Mutating a minibinder against 12257_t:CDS:1

The target was 12257_t:CDS:1 from Glomeromycetes.

Target sequence, possibly a single domain of the protein: MPDIDLNFIIRGDGVDGIFTLSVDNGKSVEFLKNEIRTNQRNLNKFDLYKNFSQSNNALVSTLRNPVTPDERQGRLMVPQEKISEYFTVLDIHALRENPPYLPEDGEIGPINVIIYPSAE

Starting minibinder sequence: MRRYSFDELLAIVERHQKRYPALWRIYRRIRNFLQRLLERRISRRVRRIIEAMHEMLNRVFEPIIIFLAELEQ

Predicted structure:
Amino acid sequence: MPDIDLNFIIRGDGVDGIFTLSVDNGKSVEFLKNEIRTNQRNLNKFDLYKNFSQSNNALVSTLRNPVTPDERQGRLMVPQEKISEYFTVLDIHALRENPPYLPEDGEIGPINVIIYPSAE
Amino acid sequence: MRRYSFDELLAIVERHQKRYPALWRIYRRIRNFLQRLLERRISRRVRRIIEAMHEMLNRVFEPIIIFLAELEQ
């Protein structure tokens, strides 16, 4: 089963903070959270939200200055569920079909998952 | 309960795209429109509706693609 590449952002970071992880879509969201902890040592408690938007600049701007201050954008990814419940075959095909997002700054493709750290 | 593995479904989608490009263009058009709406400064309520529409789009198209693939064998 091939891995899928997902692009992540931590709320508050700029586009230079986007990072990519390759994951097995059949693994749980909890497994993905553990992979993120390995990659991002400063994260202890956080929630993952599926992002539906395509523009990274618009998303970063909205995350930094939301219309409603307590608002969390996207759909909560429940730790007990499989990643494939959120990123279905059509989602993955659309990600692979979109040509590489090649802005002048060597940008990667659209952000797929938003990380909301918990205050602890 | 699914009849196809994730890899089998992905192969079906890729085959369907080649055989029914007009249908796939409609899917992309709707998906991209919903994504562009999300790039505007919109209320939480409107955003949740658009995100739900995106999820519904996928749930409508996936069975259609599988059905068409099964008709072709």

Every structure and binding outcome described here was predicted by computation, and none was measured.

The first mutant changed phenylalanine 6 to methionine in the binder's first helix, where the ring had rested against the target's Met1, Asn25, Val89 and Ile92. The mutation was expected to help, and this mutant became the parent. Met6 kept all those partners except Asn25, while binder Leu10 gained contact with target Ile92 and Arg96. A flexible hydrophobic chain may have let the helix settle more comfortably than a rigid ring did.

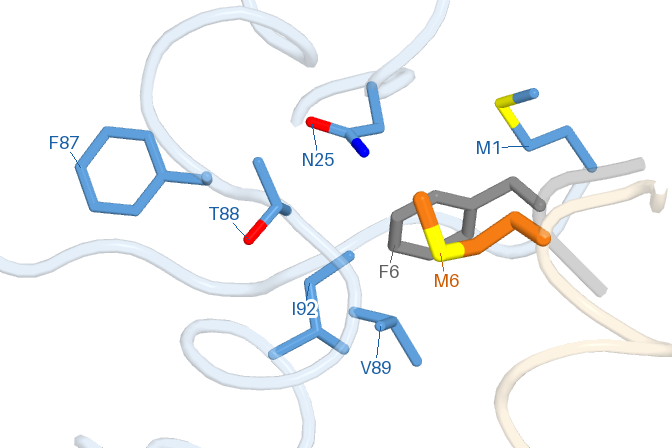
Phenylalanine 6 to methionine, with the old side chain gray, the new one orange, and target residues including Met1, Val89 and Ile92 blue. Dashes in these pictures mark polar contacts in a single prediction; some don't hold up in repeat predictions, and the text doesn't count them.

Further along that helix, the next mutation was valine 13 to leucine, at a position touching target Val89 and His93. It was expected to hurt badly and was dropped. The mutant could not be placed reliably on the target, so its contacts were unknown. Possibly the site had no room for a longer side chain.

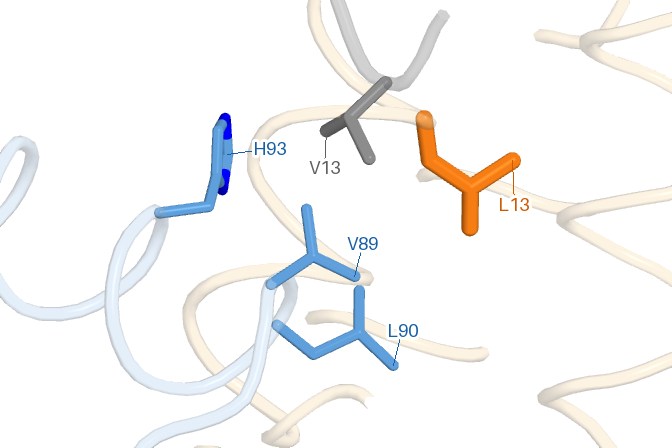
Valine 13 to leucine, overlaid on the parent's pose beside target Val89, Leu90 and His93.

In the third helix, glutamate 51 to phenylalanine replaced a residue that lay against target Phe52 and Gly74 and hydrogen-bonded to the Gly74 backbone. This was expected to hurt, so the parent stayed. The ring still met Phe52 but lost Gly74, and binder Arg47 came away from target Gln73. Aromatic contact apparently could not replace a polar link to the backbone.

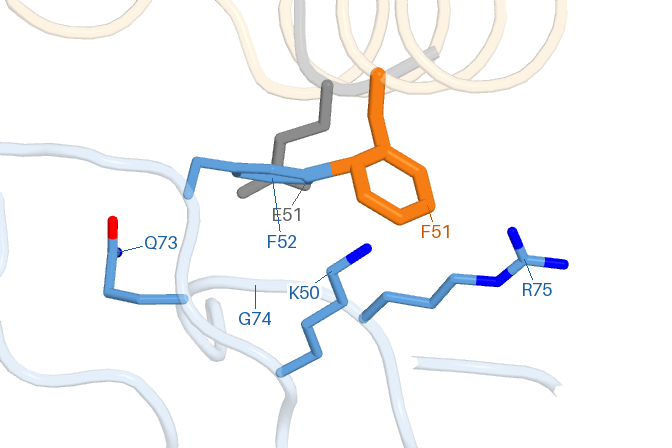
Glutamate 51 to phenylalanine near target Phe52, Gln73 and Gly74.

A double mutant combined isoleucine 42 to valine, in a binder loop, with isoleucine 65 to leucine in the third helix. The old residues only grazed target Val67 and Leu90, respectively. Little difference was expected, and the pair was not kept. The replacements were just as peripheral, which probably explained why these conservative swaps were tolerated.

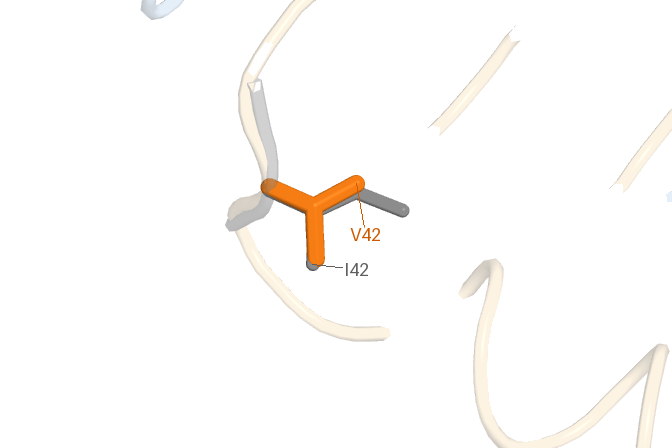
Isoleucine 42 to valine, with no target residue near enough to show.

Glutamine 17 to glutamate altered a first-helix residue that hydrogen-bonded to target His93. Expected to help, it gave the new parent. Glu17 kept that bond despite sitting near the like charge of target Glu97. Binder Glu14 gained a salt bridge to target Arg96, and binder Val13 and Glu62 reached target Leu90. A carboxylate may have been a better partner for the histidine than an amide.

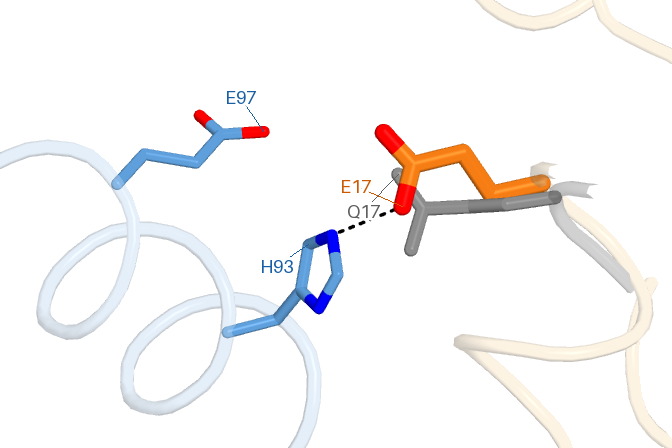
Glutamine 17 to glutamate beside target His93 and Glu97.

Next came tryptophan 24 to phenylalanine in the second helix, where the indole covered target Leu90 and His93. The change was expected to hurt severely, and tryptophan stayed. Phe24 made no lasting contact with the target, suggesting that the smaller ring could not span the gap.

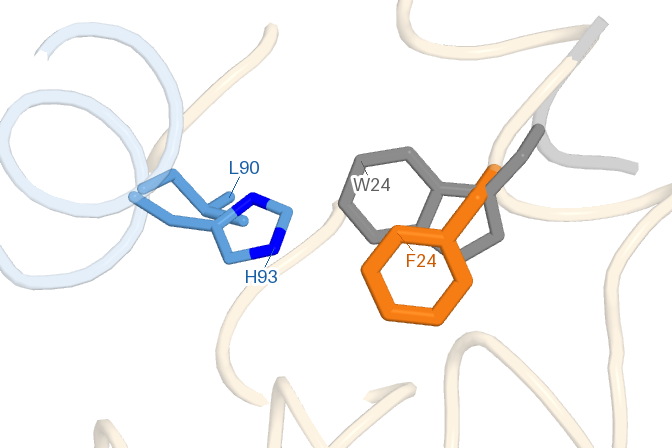
Tryptophan 24 to phenylalanine with target Leu90 and His93.

Leucine 9 to glutamine was paired with glutamate 51 to lysine. Leu9, in the binder's first helix, touched target Val89, while Glu51 engaged target Phe52 and Gly74. Together the mutations were expected to hurt, and neither was retained. Both new residues kept those contacts, including the backbone hydrogen bond. Added polarity beside Val89 or the charge reversal could have been responsible, but the pair did not separate them.

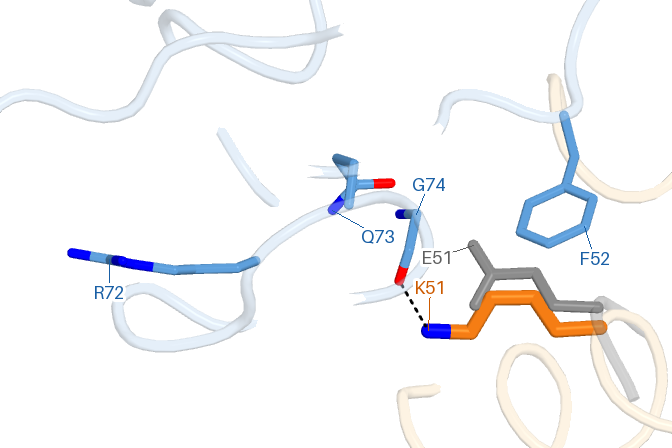
Glutamate 51 to lysine near target Phe52, Arg72 and Gly74.

Another mutant joined glutamate 39 to aspartate, in the second helix, with arginine 44 to glycine, in the third. Glu39 had hydrogen-bonded to the backbone of target Gln54 and Ser55 and touched Ser55 and Ala58, while Arg44 leaned on target Glu71. The combination was expected to help and became the parent. Asp39 preserved the backbone bonds and lay against Gln54 and Ser55, and the Gly44 backbone bonded to target Thr68, although binder Arg47 lost its salt bridge to Glu71. Shorter residues may have allowed a closer fit to the target's loops, but neither mutation could be credited alone.

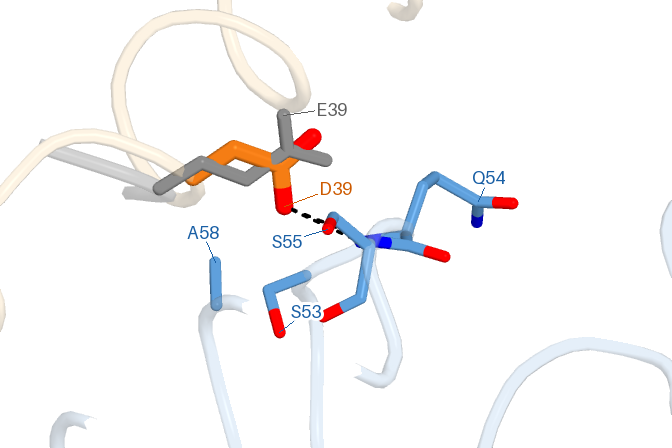
Glutamate 39 to aspartate beside target Gln54, Ser55 and Ala58.

Leucine 38 to valine shortened a second-helix side chain nestled against target Phe52 and Ser53. It was expected to hurt and was set aside. Val38 touched the same residues, so the contacts did not explain the result. Valine's shorter reach or lower helix propensity may have mattered.

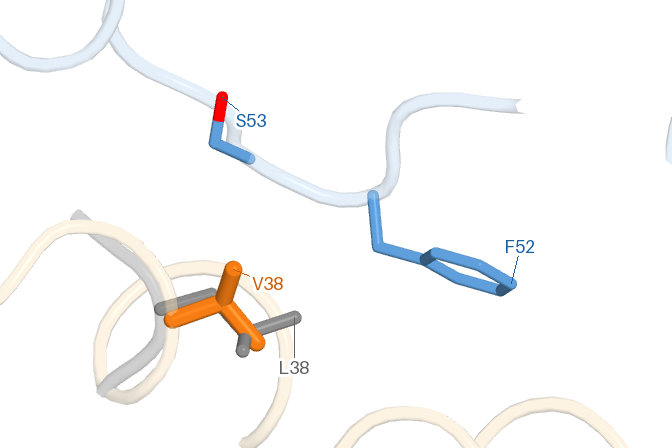
Leucine 38 to valine with target Phe52 and Ser53.

The same site against target Phe52 and Ser53 then received leucine 38 to arginine. This one was expected to hurt a great deal, leaving the parent unchanged. Arg38 retained Phe52 and hydrogen-bonded to target Gln73, but lost Ser53. Taken with valine, this suggested that the site favored both leucine's shape and its nonpolar character.

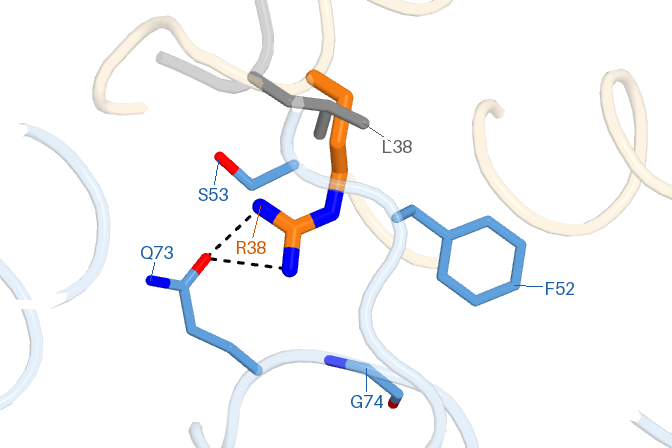
Leucine 38 to arginine near target Phe52, Ser53 and Gln73.

Methionine 6 to serine changed a residue that by then contacted target Pro2, Val89 and Ile92. Serine was expected to hurt, so methionine remained. Ser6 touched only target Met1 and was probably too small and polar to cover the hydrophobic patch.

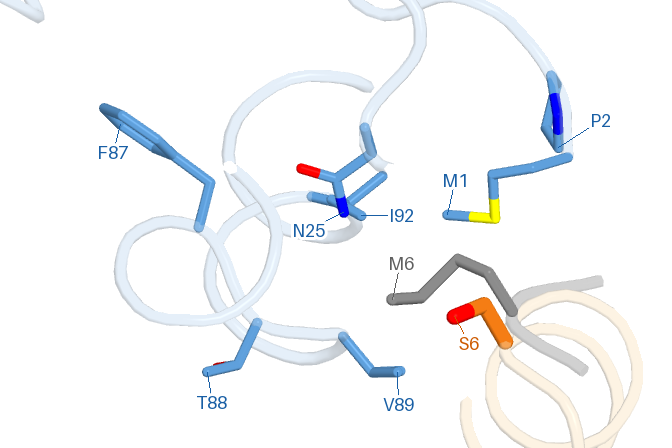
Methionine 6 to serine among target Met1, Pro2, Val89 and Ile92.

In the third helix, arginine 47 to asparagine replaced a side chain lying along target Gln73. The mutation was expected to hurt and went no further. Asn47 scarcely reached Gln73, and binder Arg41 shifted from target Asn65 and Val67 to Thr62. The long arginine may have helped hold the neighboring loop contacts in place.

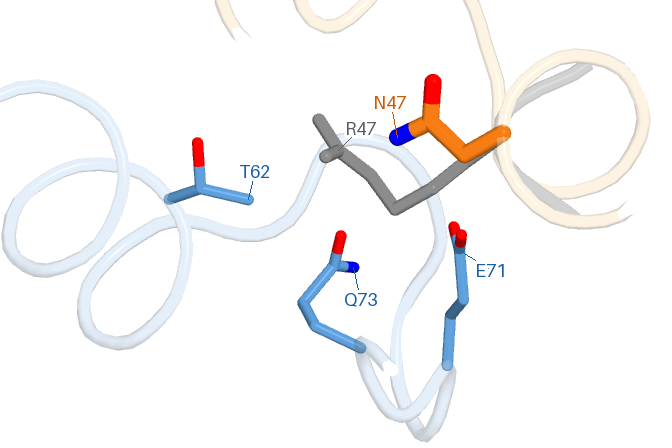
Arginine 47 to asparagine with target Thr62, Glu71 and Gln73.

Leucine 10 to isoleucine came together with arginine 47 to glutamate. In the parent, first-helix Leu10 sat among target Val89, Ile92 and His93, and Arg47 met target Gln73. The pair was expected to hurt and was discarded. Ile10 kept Ile92 but traded Val89 and His93 for Arg96, while Glu47 kept Gln73 and bonded to the backbone of target Gly74. Either the altered branching or the reversed charge might have outweighed that new bond.

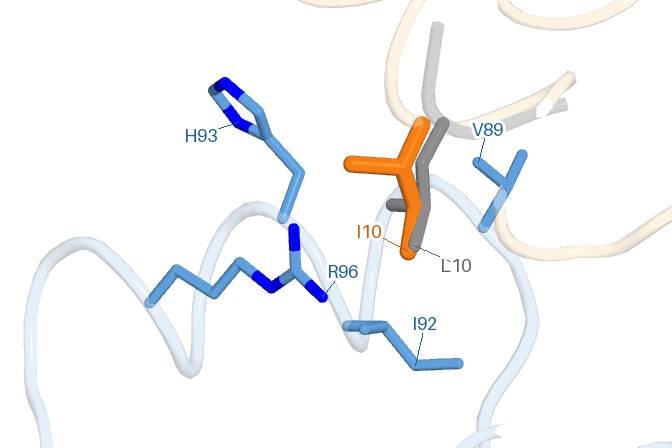
Leucine 10 to isoleucine among target Val89, Ile92, His93 and Arg96.

Glutamate 51 to aspartate preserved the charge of the residue contacting target Phe52 and the Gly74 backbone. It was expected to hurt, and the parent stood. Asp51 touched Phe52 but lost Gly74 entirely, so glutamate's reach seemed to matter beyond its charge.

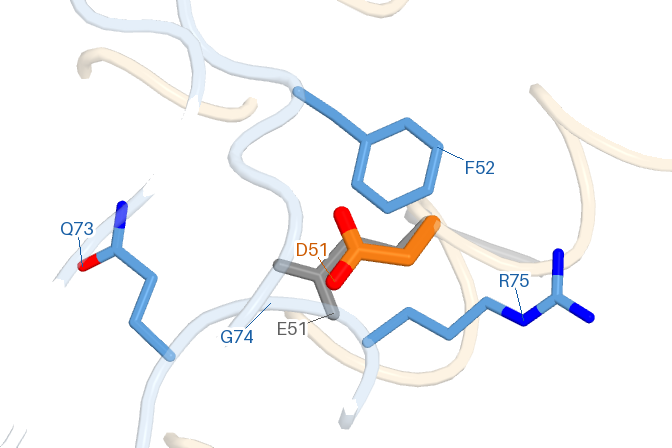
Glutamate 51 to aspartate near target Phe52, Gly74 and Arg75.

The next mutant carried arginine 31 to tyrosine and arginine 48 to glycine. Second-helix Arg31 had formed a salt bridge with target Glu97, whereas third-helix Arg48 only brushed target Glu71. These changes were expected to hurt substantially and were not adopted. Tyr31 bonded to target Gln54 instead, Gly48 had no stable partner, and binder Asp39 lost its bonds to the target backbone. The lost bridge, the disturbed loop contacts or a helix loosened by glycine could each have contributed.

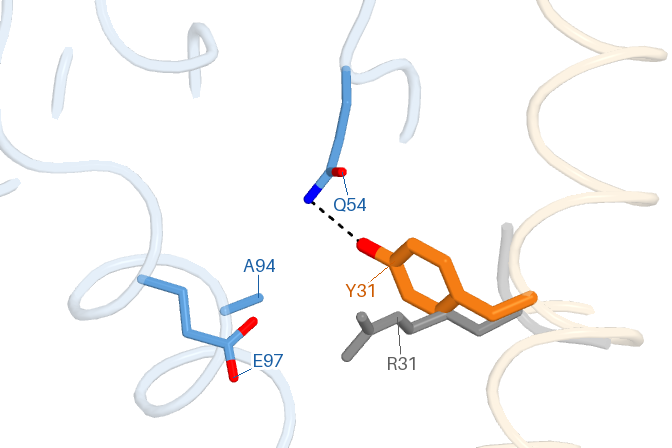
Arginine 31 to tyrosine with target Gln54, Ala94 and Glu97.

Glutamate 17 to valine replaced the acid that bonded to target His93 and sat close to Glu97. Valine was expected to hurt, so glutamate was kept. Val17 hardly reached His93, and binder Leu10 and Val13 lost contact with target His93 and Val89, respectively. The hydrogen bond was probably worth more than relief from charge repulsion.

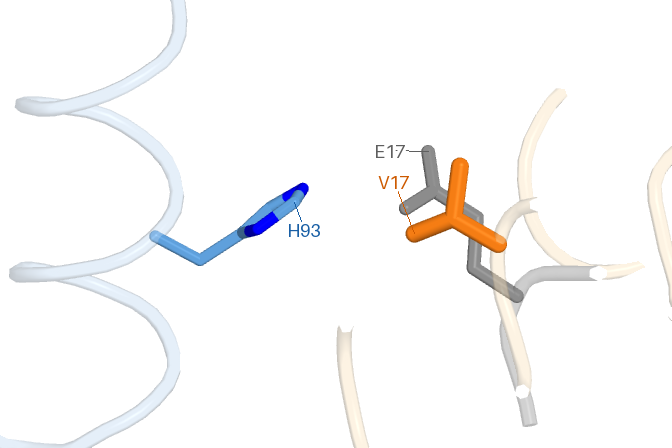
Glutamate 17 to valine beside target His93.

Methionine 6 to phenylalanine was then combined with arginine 41 to glutamate. Binder Met6 touched target Pro2, Val89 and Ile92, and Arg41, in the binder loop, bonded to the backbone of target Asn65 and rested on Val67. The result was expected to hurt greatly, and both were dropped. Phe6 gained target Met1 but lost Val89, while Glu41 lost the bond and only skimmed Val67. Phenylalanine had already compared poorly with methionine, so it likely contributed, though the share due to Glu41 was unclear.

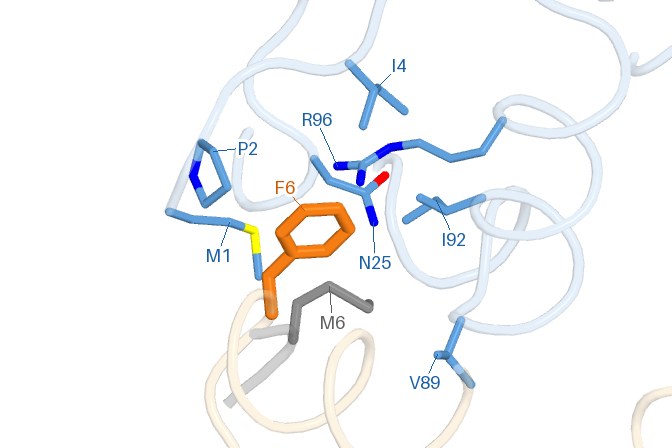
Methionine 6 to phenylalanine among target Met1, Pro2, Val89 and Ile92.

Glutamate 17 to leucine and glutamate 51 to methionine replaced the acids bonded to target His93 and the Gly74 backbone, respectively. This pairing was expected to hurt sharply, and the parent was retained. Leu17 still touched His93, and Met51 touched target Phe52 and Gly74, but the hydrogen bonds were gone. Binder Trp24 also left target Leu90, and binder Arg31 lost its bridge to Glu97. Nonpolar contact seemed a poor substitute, although the individual effects could not be separated.

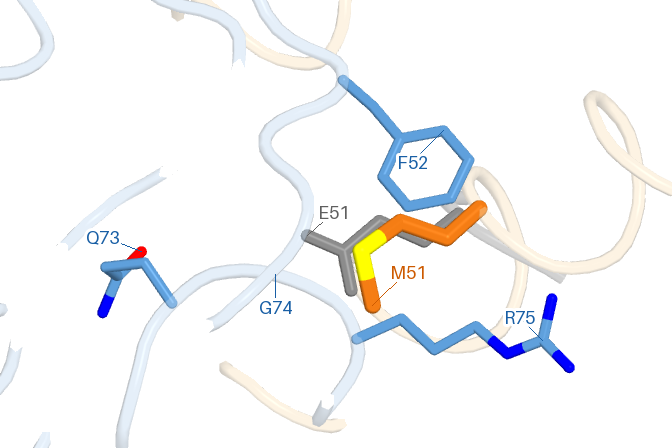
Glutamate 51 to methionine near target Phe52, Gly74 and Arg75.

The best design overall carried phenylalanine 6 to methionine, glutamine 17 to glutamate, glutamate 39 to aspartate and arginine 44 to glycine. Together these were expected to help greatly relative to the start, and the interface was modelled with confidence.

Final sequence: MRRYSMDELLAIVERHEKRYPALWRIYRRIRNFLQRLLDRRISGRVRRIIEAMHEMLNRVFEPIIIFLAELEQ

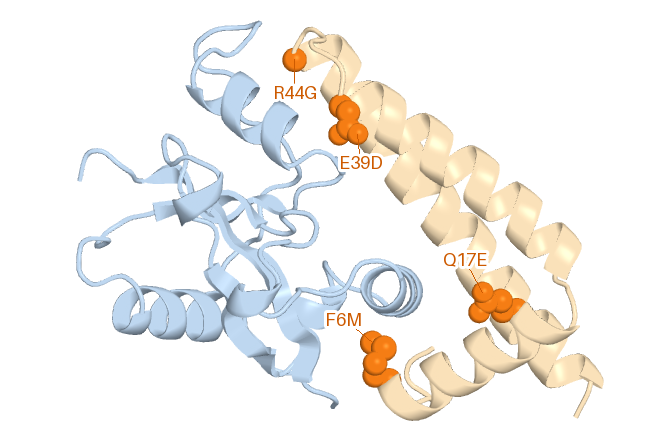
The final complex, with the target pale blue, the binder pale orange, and side chains that differ from the start as orange spheres.

Against this target, the predictions favored closely fitted hydrophobic side chains over its Val89, Leu90, Ile92 and His93: flexible Met6, compact Val13 and large Trp24 on the binder, supported by Leu9 and Leu10. Binder Leu38 suited a second patch at target Phe52 and Ser53. Around these patches, they favored binder Glu17 bonding to target His93, Glu51 reaching the target's Gly74 backbone, and a long Arg47 along the target's Gln73. Binder Asp39 and Gly44 were favored as a pair, and the case for keeping Arg31 and Arg41 also rested only on double mutants.

The changes to avoid, by these predictions, were enlarging binder Val13, shrinking Trp24 or Arg47, putting a ring or a small polar residue at position 6, shortening or charging Leu38, and replacing Glu17 or Glu51 with side chains unable to keep their hydrogen bonds. Even conservative swaps were often expected to hurt where the original residue was in close contact with the target.